# An antibody Fv and its variants against a carrier domain-containing protein

The starting design was an antibody Fv that sat across a helix and an adjacent acidic loop of its target, a carrier domain-containing protein. All structures and binding outcomes here were computed, not measured.

Target: MTANETIEAVKVALAEVLQRELPEITESTRLFDELHLDSTSVLELLMALEDALDIEVDPEELRAEDFTTVGSLAEYLRARPSELSRG

Starting design: VH: EVQLVQSGAEVKKPGSSVKVSCKASGGIFSEDAISWVRQAPGQGLEWMGGIDIFYGRANYAQKFQGRVTITADESTSTAYMELSSLRSEDTAVYYCARKNRTDFGSPRDGVSWGQGTLVTVSS VL: NFMLTQPHSVSESPGKTVTISCTRSSGNIGSSNVYWYQQRPGSAPTTVIYRNDNRPSGVPDRFSGSIDSSSNSASLTISGLKTEDEADYYCQSRNTSLRVNVFGGGTKLTVL

Structure prediction before any mutation:
């Protein structure tokens, strides 16, 4: 997926997890400081994105720098391998 | 604040199974991962497997694949490890360890350990 | 999968500083977090470093963790050694592709 496609998937998932419209989100939008995600919302977000993007996320290896902005999360997601359920 | 209490020591015959429990208190159980680590007499720590509780997903070391099953019961905040087809080489102390998966600047400590459960396999 | 290699033993005098290495055999040490555990004889392990360089509450600041990408290793450094620091020390990392944890072989620290 392109960077723009991944960013748009993130925005859609954020709107769903936060249960509100987020019209002013950009890739520089800060996930914790501006959108006020908490730990449970991060896990919900990752579960939704794993399904939507057909990727594998390892929740045990989450790093705070990957969750600074919408853009940094999108970069993290694009670096994830496709689902390895056959592995 | 976060505590893990394991079930008591067991003596088993070869070919049987053992199920060890690990009851967690404190923190948010559903956000954590529980690992199972064993230590044979005089040996080092050996990771057996773990479960991401929120995802309900267990992963196992290749050595134990097919013999170990790790589960969690959120209603009792308890994780379980069952090891089947026991052999004398499975005699060890079995530990559970709890990691917070969403610790983005949280003051909770990263890993808590249970007290250990001795499993002795002898004929 | 990769291995984590630690020295079998290290020793140093009280008040001195010791460093215990943890070298990753393949891949990048920085691609996942490193944890350090202390185990005194007859006791369960306890965590002294989590997520590379963080100390749990109650762990003295003389314990520190670091990552060195050039040597592909993590290090546990204990300054101001005390006799109570005599223990086995294990590093642990994770293979995120296989979703498995990997432990080092352990290092026996003797304080003479």
């Amino acid at each position: 997926m392109t960077a723009n496609e991944t960013i748009e998937a993130v925005k859609v998932a954020l709107a769903e997890v936060l249960q509100r419209e987020l019209p002013e989100i950009t890739e520089s939008t800060r996930l914790f400081d501006e959108l006020h995600l908490d730990s449970t919302s991060v896990l919900e977000l990752l579960m939704a994105l794993e399904d939507a993007l057909d990727i594998e996320v390892d929740p045990e290896e989450l790093r705070a720098e990957d969750f600074t902005t919408v853009g940094s999360l999108a970069e993290y997601l694009r670096a994830r391998p496709s689902e390895l359920s056959r592995g | 604040e976060v505590q893990l209490v394991q079930s008591g020591a067991e003596v088993k015959k070869p070919g049987s199974s053992v199920k060890v429990s690990c009851k967690a208190s404190g923190g948010i159980f559903s956000e954590d991962a529980i690992s199972w680590v064993r230590q044979a007499p005089g040996q080092g720590l050996e990771w057996m497997g773990g479960i991401d509780i929120f995802y309900g997903r267990a992963n196992y070391a290749q050595k134990f694949q097919g013999r170990v099953t790790i589960t969690a019961d959120e209603s009792t905040s308890t994780a379980y490890m069952e090891l089947s087809s026991l052999r004398s080489e499975d005699t060890a102390v079995y530990y559970c360890a709890r990691k917070n998966r969403t610790d983005f600047g949280s003051p909770r400590d990263g890993v808590s350990w249970g007290q250990g459960t001795l499993v002795t396999v002898s004929s | 999968n990769f291995m984590l290699t630690q020295p079998h033993s290290v020793s140093e005098s009280p008040g001195k500083t010791v460093t215990i290495s943890c070298t990753r055999s393949s891949g990048n040490i920085g691609s996942s977090n490193v944890y350090w555990y202390q185990q005194r004889p007859g006791s369960a392990p306890t965590t002294v470093i989590y997520r590379n360089d963080n100390r749990p509450s109650g762990v003295p600041d003389r314990f520190s963790g670091s990552i060195d990408s050039s040597s592909n290793s993590a290090s546990l450094t204990i300054s101001g050694l005390k006799t109570e620091d005599e223990a086995d020390y294990y590093c642990q990392s994770r293979n995120t592709s296989l979703r498995v944890n990997v432990f080092g072989g352990g290092t026996k620290l003797t304080v003479l």

Numbering runs sequentially along each chain. Binder residues are marked VH or VL, and unmarked residues belong to the target.

On the helix, VH Glu31 hydrogen-bonded to Ser39 and Thr40, VH Phe54 lay against Leu43, Glu44 and Met47, and VH Arg57 paired with Glu50. VH Phe104 reached a largely nonpolar patch that included Phe32, Val42, Leu62 and Phe67. The acidic loop, carrying Asp58, Glu60 and Glu61, faced VH Lys99, VH Arg101 and VL Arg94. This design was the first incumbent, the best so far, on which the next edits were made.

## Design 1: VH Phe54Leu and VL Arg99Asp

Carrying VH Phe54Leu and VL Arg99Asp, the binder was predicted to attach less firmly, and the incumbent stayed. The variant could not be placed reliably, so its contacts were unknown. VL Arg99 had formed salt bridges with Glu50 and Glu56, which aspartate might repel, and leucine might cover less of the helix than VH Phe54 had. Either edit could have been responsible.

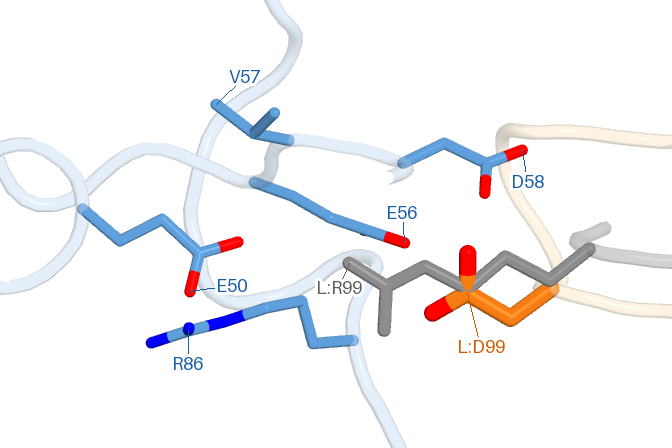
VL Arg99Asp near target Glu50, Glu56 and Val57, with the old side chain gray, the new one orange and target residues blue. In every panel, a dashed line is a polar contact in that particular model; the text follows the consensus of the predictions, so the two can differ.

## Design 2: VH Thr102Trp

The sequence containing VH Thr102Trp was modelled to bind about as tightly as the incumbent and was not kept. In CDR-H3, threonine had touched Ser39 and Leu43, whereas tryptophan met Ser39, Val42, Leu62 and Phe67. Its neighbours gained backbone hydrogen bonds to Leu62, but VH Glu31 lost its bonding to Thr40. These changes may have cancelled out.

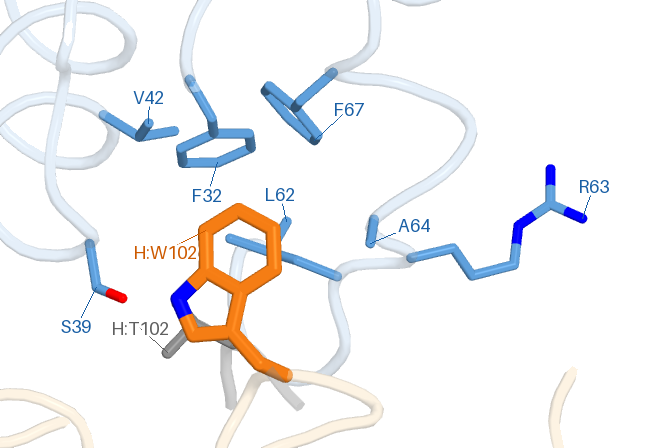
VH Thr102Trp near target Ser39, Val42, Leu62 and Phe67, with the old binder laid onto the new pose.

## Design 3: VH Arg101Leu

VH Arg101Leu was evaluated for its effect on binding, and the prediction was strongly favorable, making this design the incumbent. The CDR-H3 arginine had rested on Pro59 and Glu60 without forming a salt bridge. Leucine kept those contacts and added Leu43, so a compact nonpolar side chain probably suited the space between helix and loop better than a charged one. The gain came even though VH Asp52 drew close to the like-charged Asp58 and Glu60, and VH Tyr55 and VL Asn101 lost hydrogen bonds.

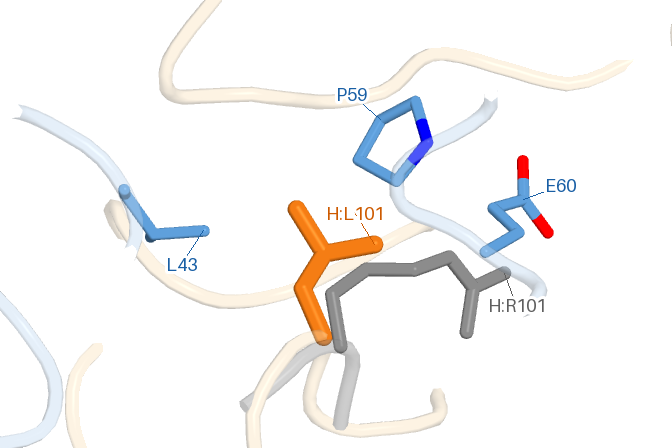
VH Arg101Leu beside target Leu43, Pro59 and Glu60.

## Design 4: VL Arg94Tyr

Under VL Arg94Tyr, predicted binding was far worse, and the edit was dropped. From CDR-L3, arginine had formed salt bridges with Asp58 and Glu60 while lying against Glu61. Tyrosine hydrogen-bonded to Asp58 and still touched Glu60, but a neutral ring apparently could not replace a positive charge among these carboxylates.

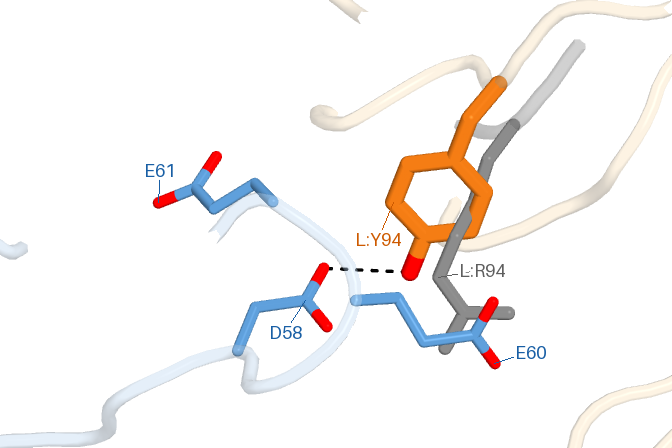
VL Arg94Tyr beside target Asp58, Glu60 and Glu61.

## Design 5: VH Asp52Leu and VL Asn33Pro

VH Asp52Leu with VL Asn33Pro was marked as a worse predicted binder, and neither edit was kept. Leucine in CDR-H2 removed the like-charge pairing and still touched Pro59 and Glu60. Proline in CDR-L1, which has no amide hydrogen to donate, lost the asparagine's hydrogen bonds to Glu61, and VL Ser32 also left that residue. These losses may have outweighed any relief of repulsion.

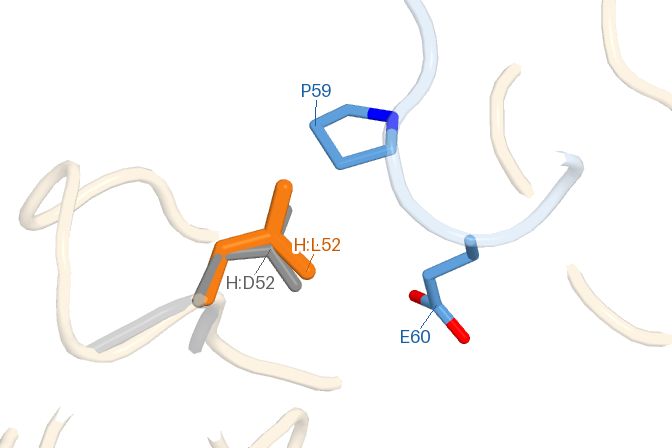
VH Asp52Leu beside target Pro59 and Glu60.

## Design 6: VH Thr102Val

The binder carrying VH Thr102Val roughly matched the incumbent in computed binding, so threonine stayed. Valine, similar in shape but without a hydroxyl, touched Ser39, Val42 and Leu43 as threonine did in the incumbent. The hydroxyl therefore seemed to contribute little.

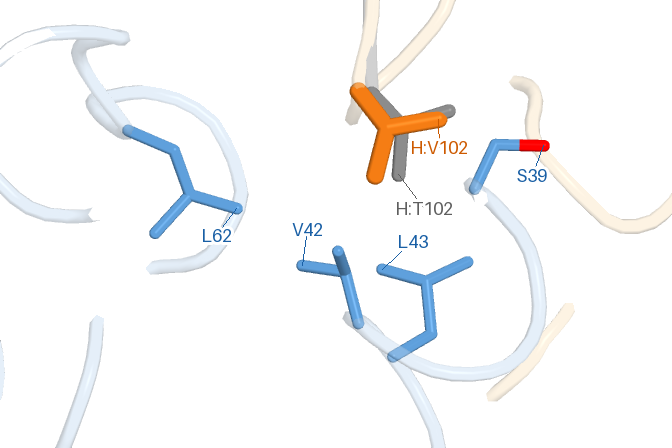
VH Thr102Val near target Ser39, Val42, Leu43 and Leu62.

## Design 7: VH Asp52His and VL Arg94His

With VH Asp52His and VL Arg94His, the binder was expected to hold the target less firmly, and the pair was set aside. VH His52 replaced the like-charge pairing with a hydrogen bond to Glu60. VL His94 stayed against the acidic loop and hydrogen-bonded to Asp58, but the salt bridges were gone. Histidine is mostly neutral, so lost charge was a plausible cause, though the edits were not separated.

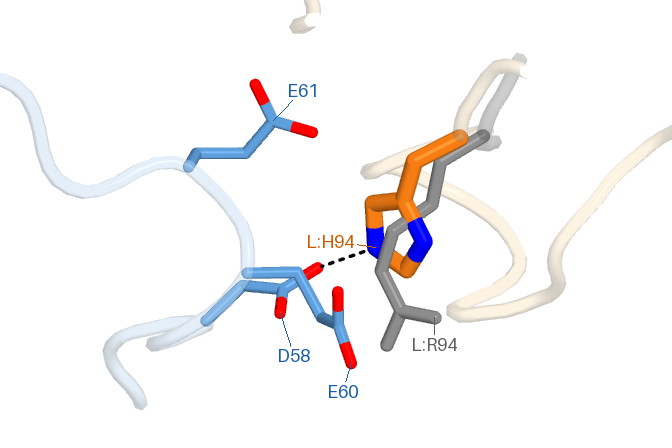
VL Arg94His beside target Asp58, Glu60 and Glu61.

## Design 8: VL Arg94Leu

The sequence containing VL Arg94Leu was predicted to bind far more loosely and was discarded. Leucine touched Asp58 and Glu61 but offered neither charge nor hydrogen bonds, and VH Asp52 lost its packing against Pro59 and Glu60. As with tyrosine, filling the space seemed insufficient without the salt bridges.

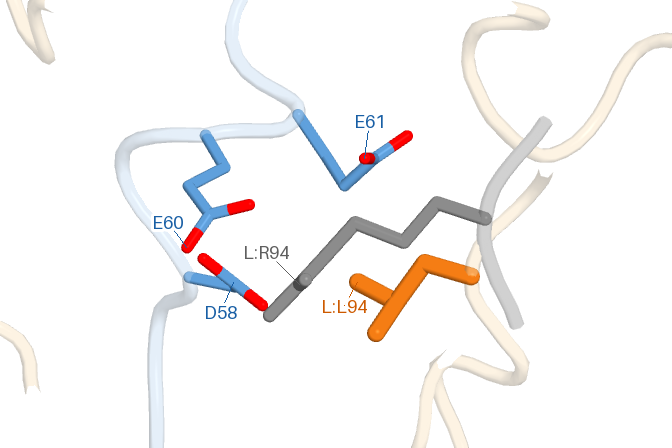
VL Arg94Leu beside target Asp58, Glu60 and Glu61.

## Design 9: VH Gly105Ile and VL Arg99His

VH Gly105Ile and VL Arg99His were evaluated together, the predicted effect on binding was favorable, and both entered the incumbent. The CDR-H3 glycine had made no lasting contact, while isoleucine reached Phe32, Ser39 and Val42, plausibly burying more nonpolar surface. In CDR-L3, histidine exchanged the arginine's hydrogen bond to the Val57 backbone for one to Glu56, and lay against Glu56 and Asp58. This design alone could not apportion the gain.

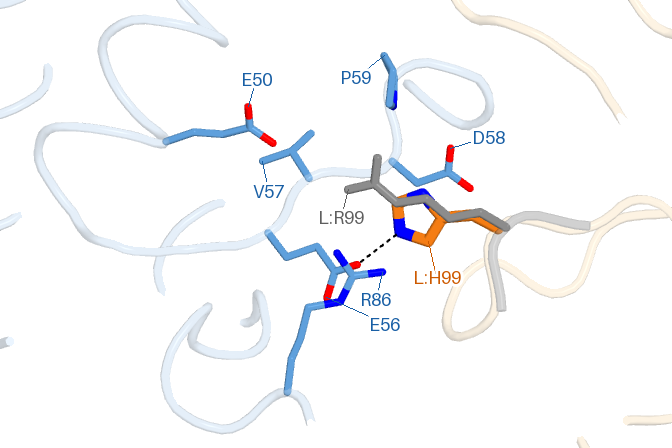
VL Arg99His near target Glu56, Val57 and Asp58.

## Design 10: VH Ile105Trp and VL Arg94Tyr

Under VH Ile105Trp and VL Arg94Tyr, modelled binding was far worse, and the incumbent stood. Tryptophan kept Phe32 and Val42 and spread onto Leu31, Leu37 and Phe67, while tyrosine again gave up the salt bridges to Asp58 and Glu60. The VL edit had been very costly alone, so it may have masked any effect of the tryptophan.

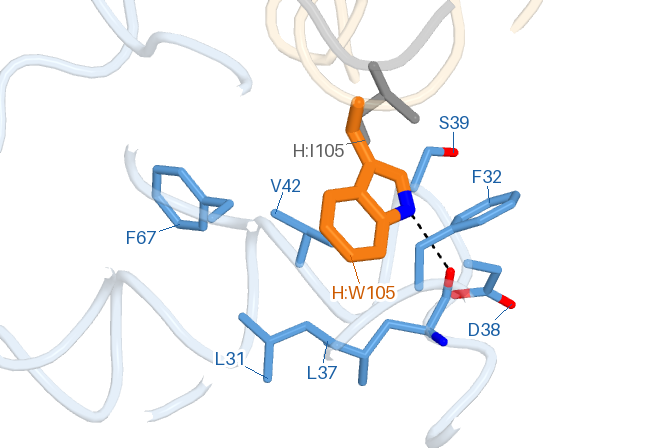
VH Ile105Trp near target Leu31, Phe32, Leu37, Val42 and Phe67.

## Design 11: VH Glu31Gln

VH Glu31Gln was computed to be a roughly neutral change for binding and was not adopted. Glutamine in CDR-H1 still hydrogen-bonded to Ser39 and Thr40 and touched Leu43, though the bond to the Thr40 backbone went. These hydroxyl partners apparently did not need a negative charge opposite them.

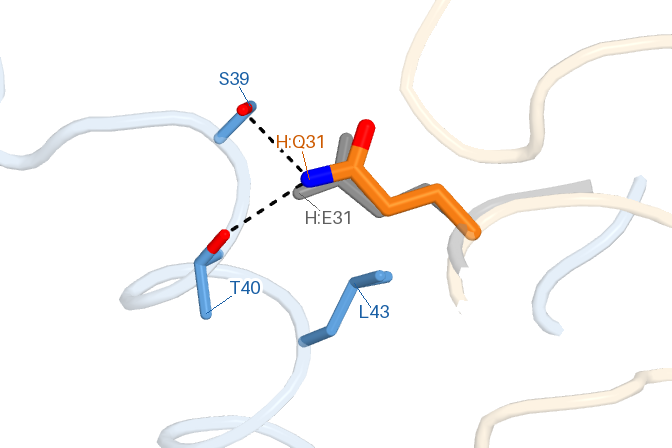
VH Glu31Gln beside target Ser39, Thr40 and Leu43.

## Design 12: VH Phe104Tyr and VL Arg94His

The binder carrying VH Phe104Tyr and VL Arg94His fell far short of the incumbent in predicted binding and was dropped. The CDR-H3 tyrosine kept Leu62, Arg63 and Phe67 but lost Ala64, and histidine again formed no salt bridges. The missing charge probably mattered, and a hydroxyl in a nonpolar patch may have added to the cost.

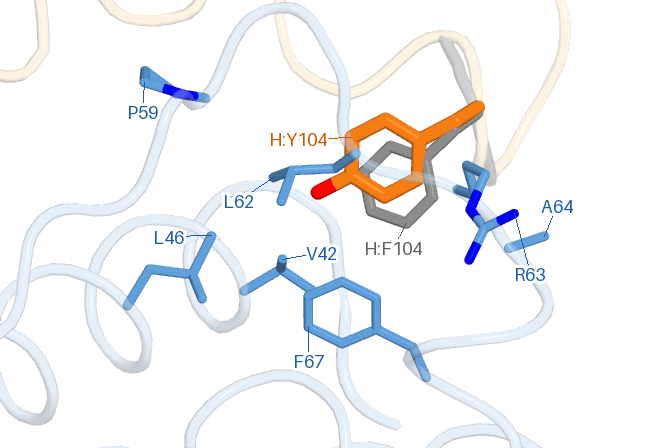
VH Phe104Tyr near target Leu62, Arg63, Ala64 and Phe67.

## Design 13: VH Ser106Glu and VL His99Arg

Carrying VH Ser106Glu and VL His99Arg, the binder was predicted to attach about equally firmly, leaving the incumbent in place. Neither residue at VH 106 engaged the target consistently. The restored arginine left Glu56, regained the Val57 backbone and came near the like-charged Arg86. That this reversal made so little difference suggested VH Ile105 had supplied much of the gain in Design 9, although the accompanying edit left some doubt.

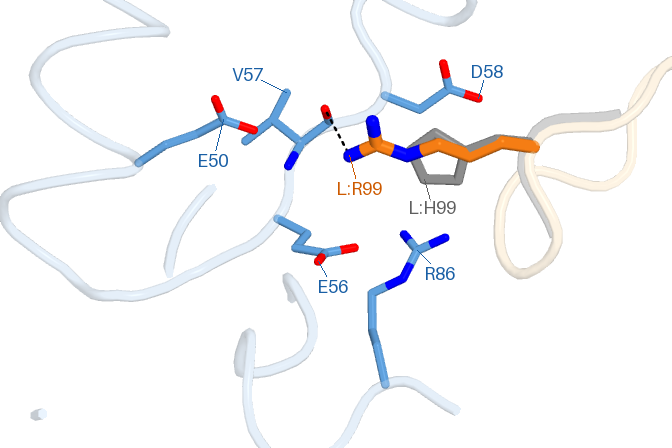
VL His99Arg near target Glu56, Val57, Asp58 and Arg86.

## Design 14: VL Asn101Ile

The sequence containing VL Asn101Ile was modelled to bind far more loosely, so asparagine stayed. This CDR-L3 residue had only grazed Glu60, and isoleucine made no persistent contact, a difference too small to explain the result. VH Ala33 lost Glu60 while VH Lys99 gained a salt bridge to it, hinting at a wider rearrangement around the acidic loop.

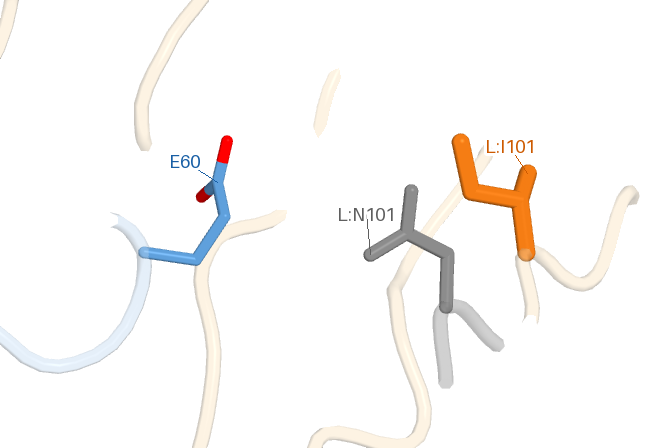
VL Asn101Ile near target Glu60.

## Design 15: VH Ala33Gly and VL Asn33Tyr

VH Ala33Gly and VL Asn33Tyr were evaluated as a pair, the binding prediction was about neutral, and neither was retained. Glycine in CDR-H1 removed the methyl group that had touched Glu60. Tyrosine kept the backbone hydrogen bond to Glu61 and lost the side-chain one, but lay against Glu61 and Arg63 and bonded to the Leu62 backbone. The edits may have offset each other, or each mattered little.

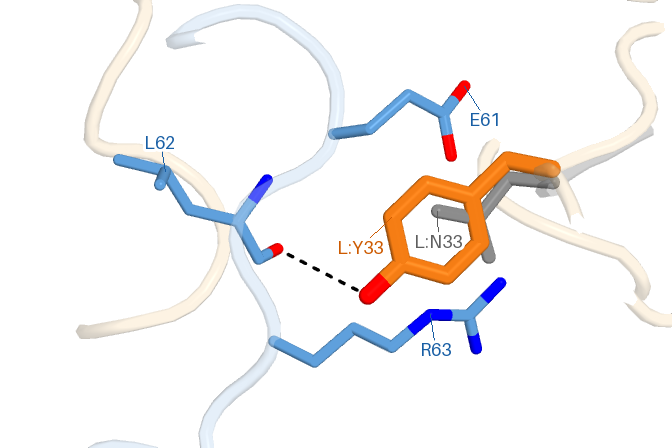
VL Asn33Tyr beside target Glu61, Leu62 and Arg63.

## Design 16: VH Leu101Trp

Under VH Leu101Trp, predicted binding was far worse, and leucine remained. Tryptophan still met Leu43 and Pro59 but lost Glu60, and VH Glu31 lost its hydrogen bonds to Thr40. The indole was probably too bulky for the space between helix and loop, unsettling the nearby interface.

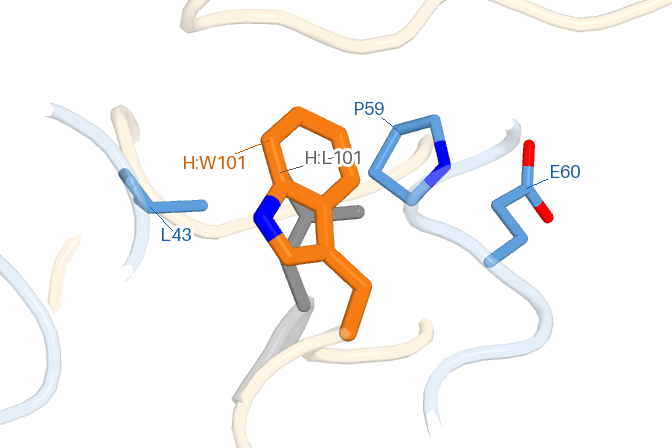
VH Leu101Trp beside target Leu43, Pro59 and Glu60.

## The final design and what the target favored

Design 9 ranked best overall. It carried VH Arg101Leu, VH Gly105Ile and VL Arg99His, and its confidently modelled complex was predicted to be far more tightly bound than the starting one.

Final design: VH: EVQLVQSGAEVKKPGSSVKVSCKASGGIFSEDAISWVRQAPGQGLEWMGGIDIFYGRANYAQKFQGRVTITADESTSTAYMELSSLRSEDTAVYYCARKNLTDFISPRDGVSWGQGTLVTVSS VL: NFMLTQPHSVSESPGKTVTISCTRSSGNIGSSNVYWYQQRPGSAPTTVIYRNDNRPSGVPDRFSGSIDSSSNSASLTISGLKTEDEADYYCQSRNTSLHVNVFGGGTKLTVL

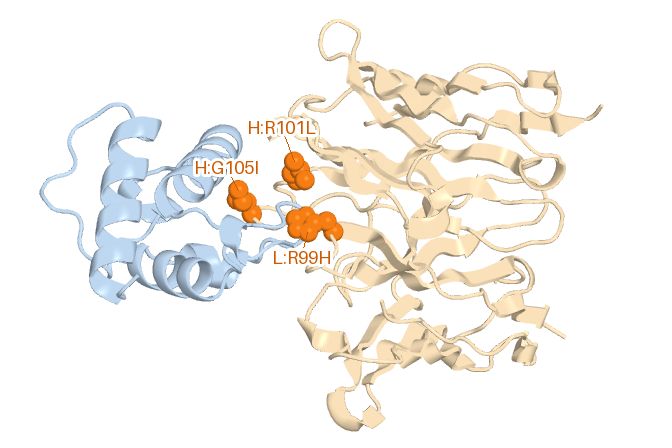
The whole final complex, with the target pale blue, the binder pale orange and side chains that differ from the start as orange spheres.

At the acidic loop, the predictions favored a positive charge placed to pair with Asp58 and Glu60. VL Arg94 supplied it, and every design that replaced it did worse. Nearby, they favored moderately sized nonpolar side chains in CDR-H3: leucine at VH 101, between Leu43 and Pro59, and probably isoleucine at VH 105, against Phe32 and Val42.

The best design also kept VH Phe54 and VH Tyr55 on the helix, VH Phe104 against Leu62 and Phe67, and VL Asn33 bonded to Glu61, though none was tested alone. There was more freedom at VH 31, which accepted glutamate or glutamine, at VH 102, which accepted threonine, valine or tryptophan, and probably at VL 99, with histidine or arginine.

The predictions argued against uncharged replacements at VL 94, arginine or tryptophan at VH 101, and isoleucine in place of VL Asn101. With less certainty, because each came with another edit, they also disfavored proline at VL 33 and aspartate at VL 99.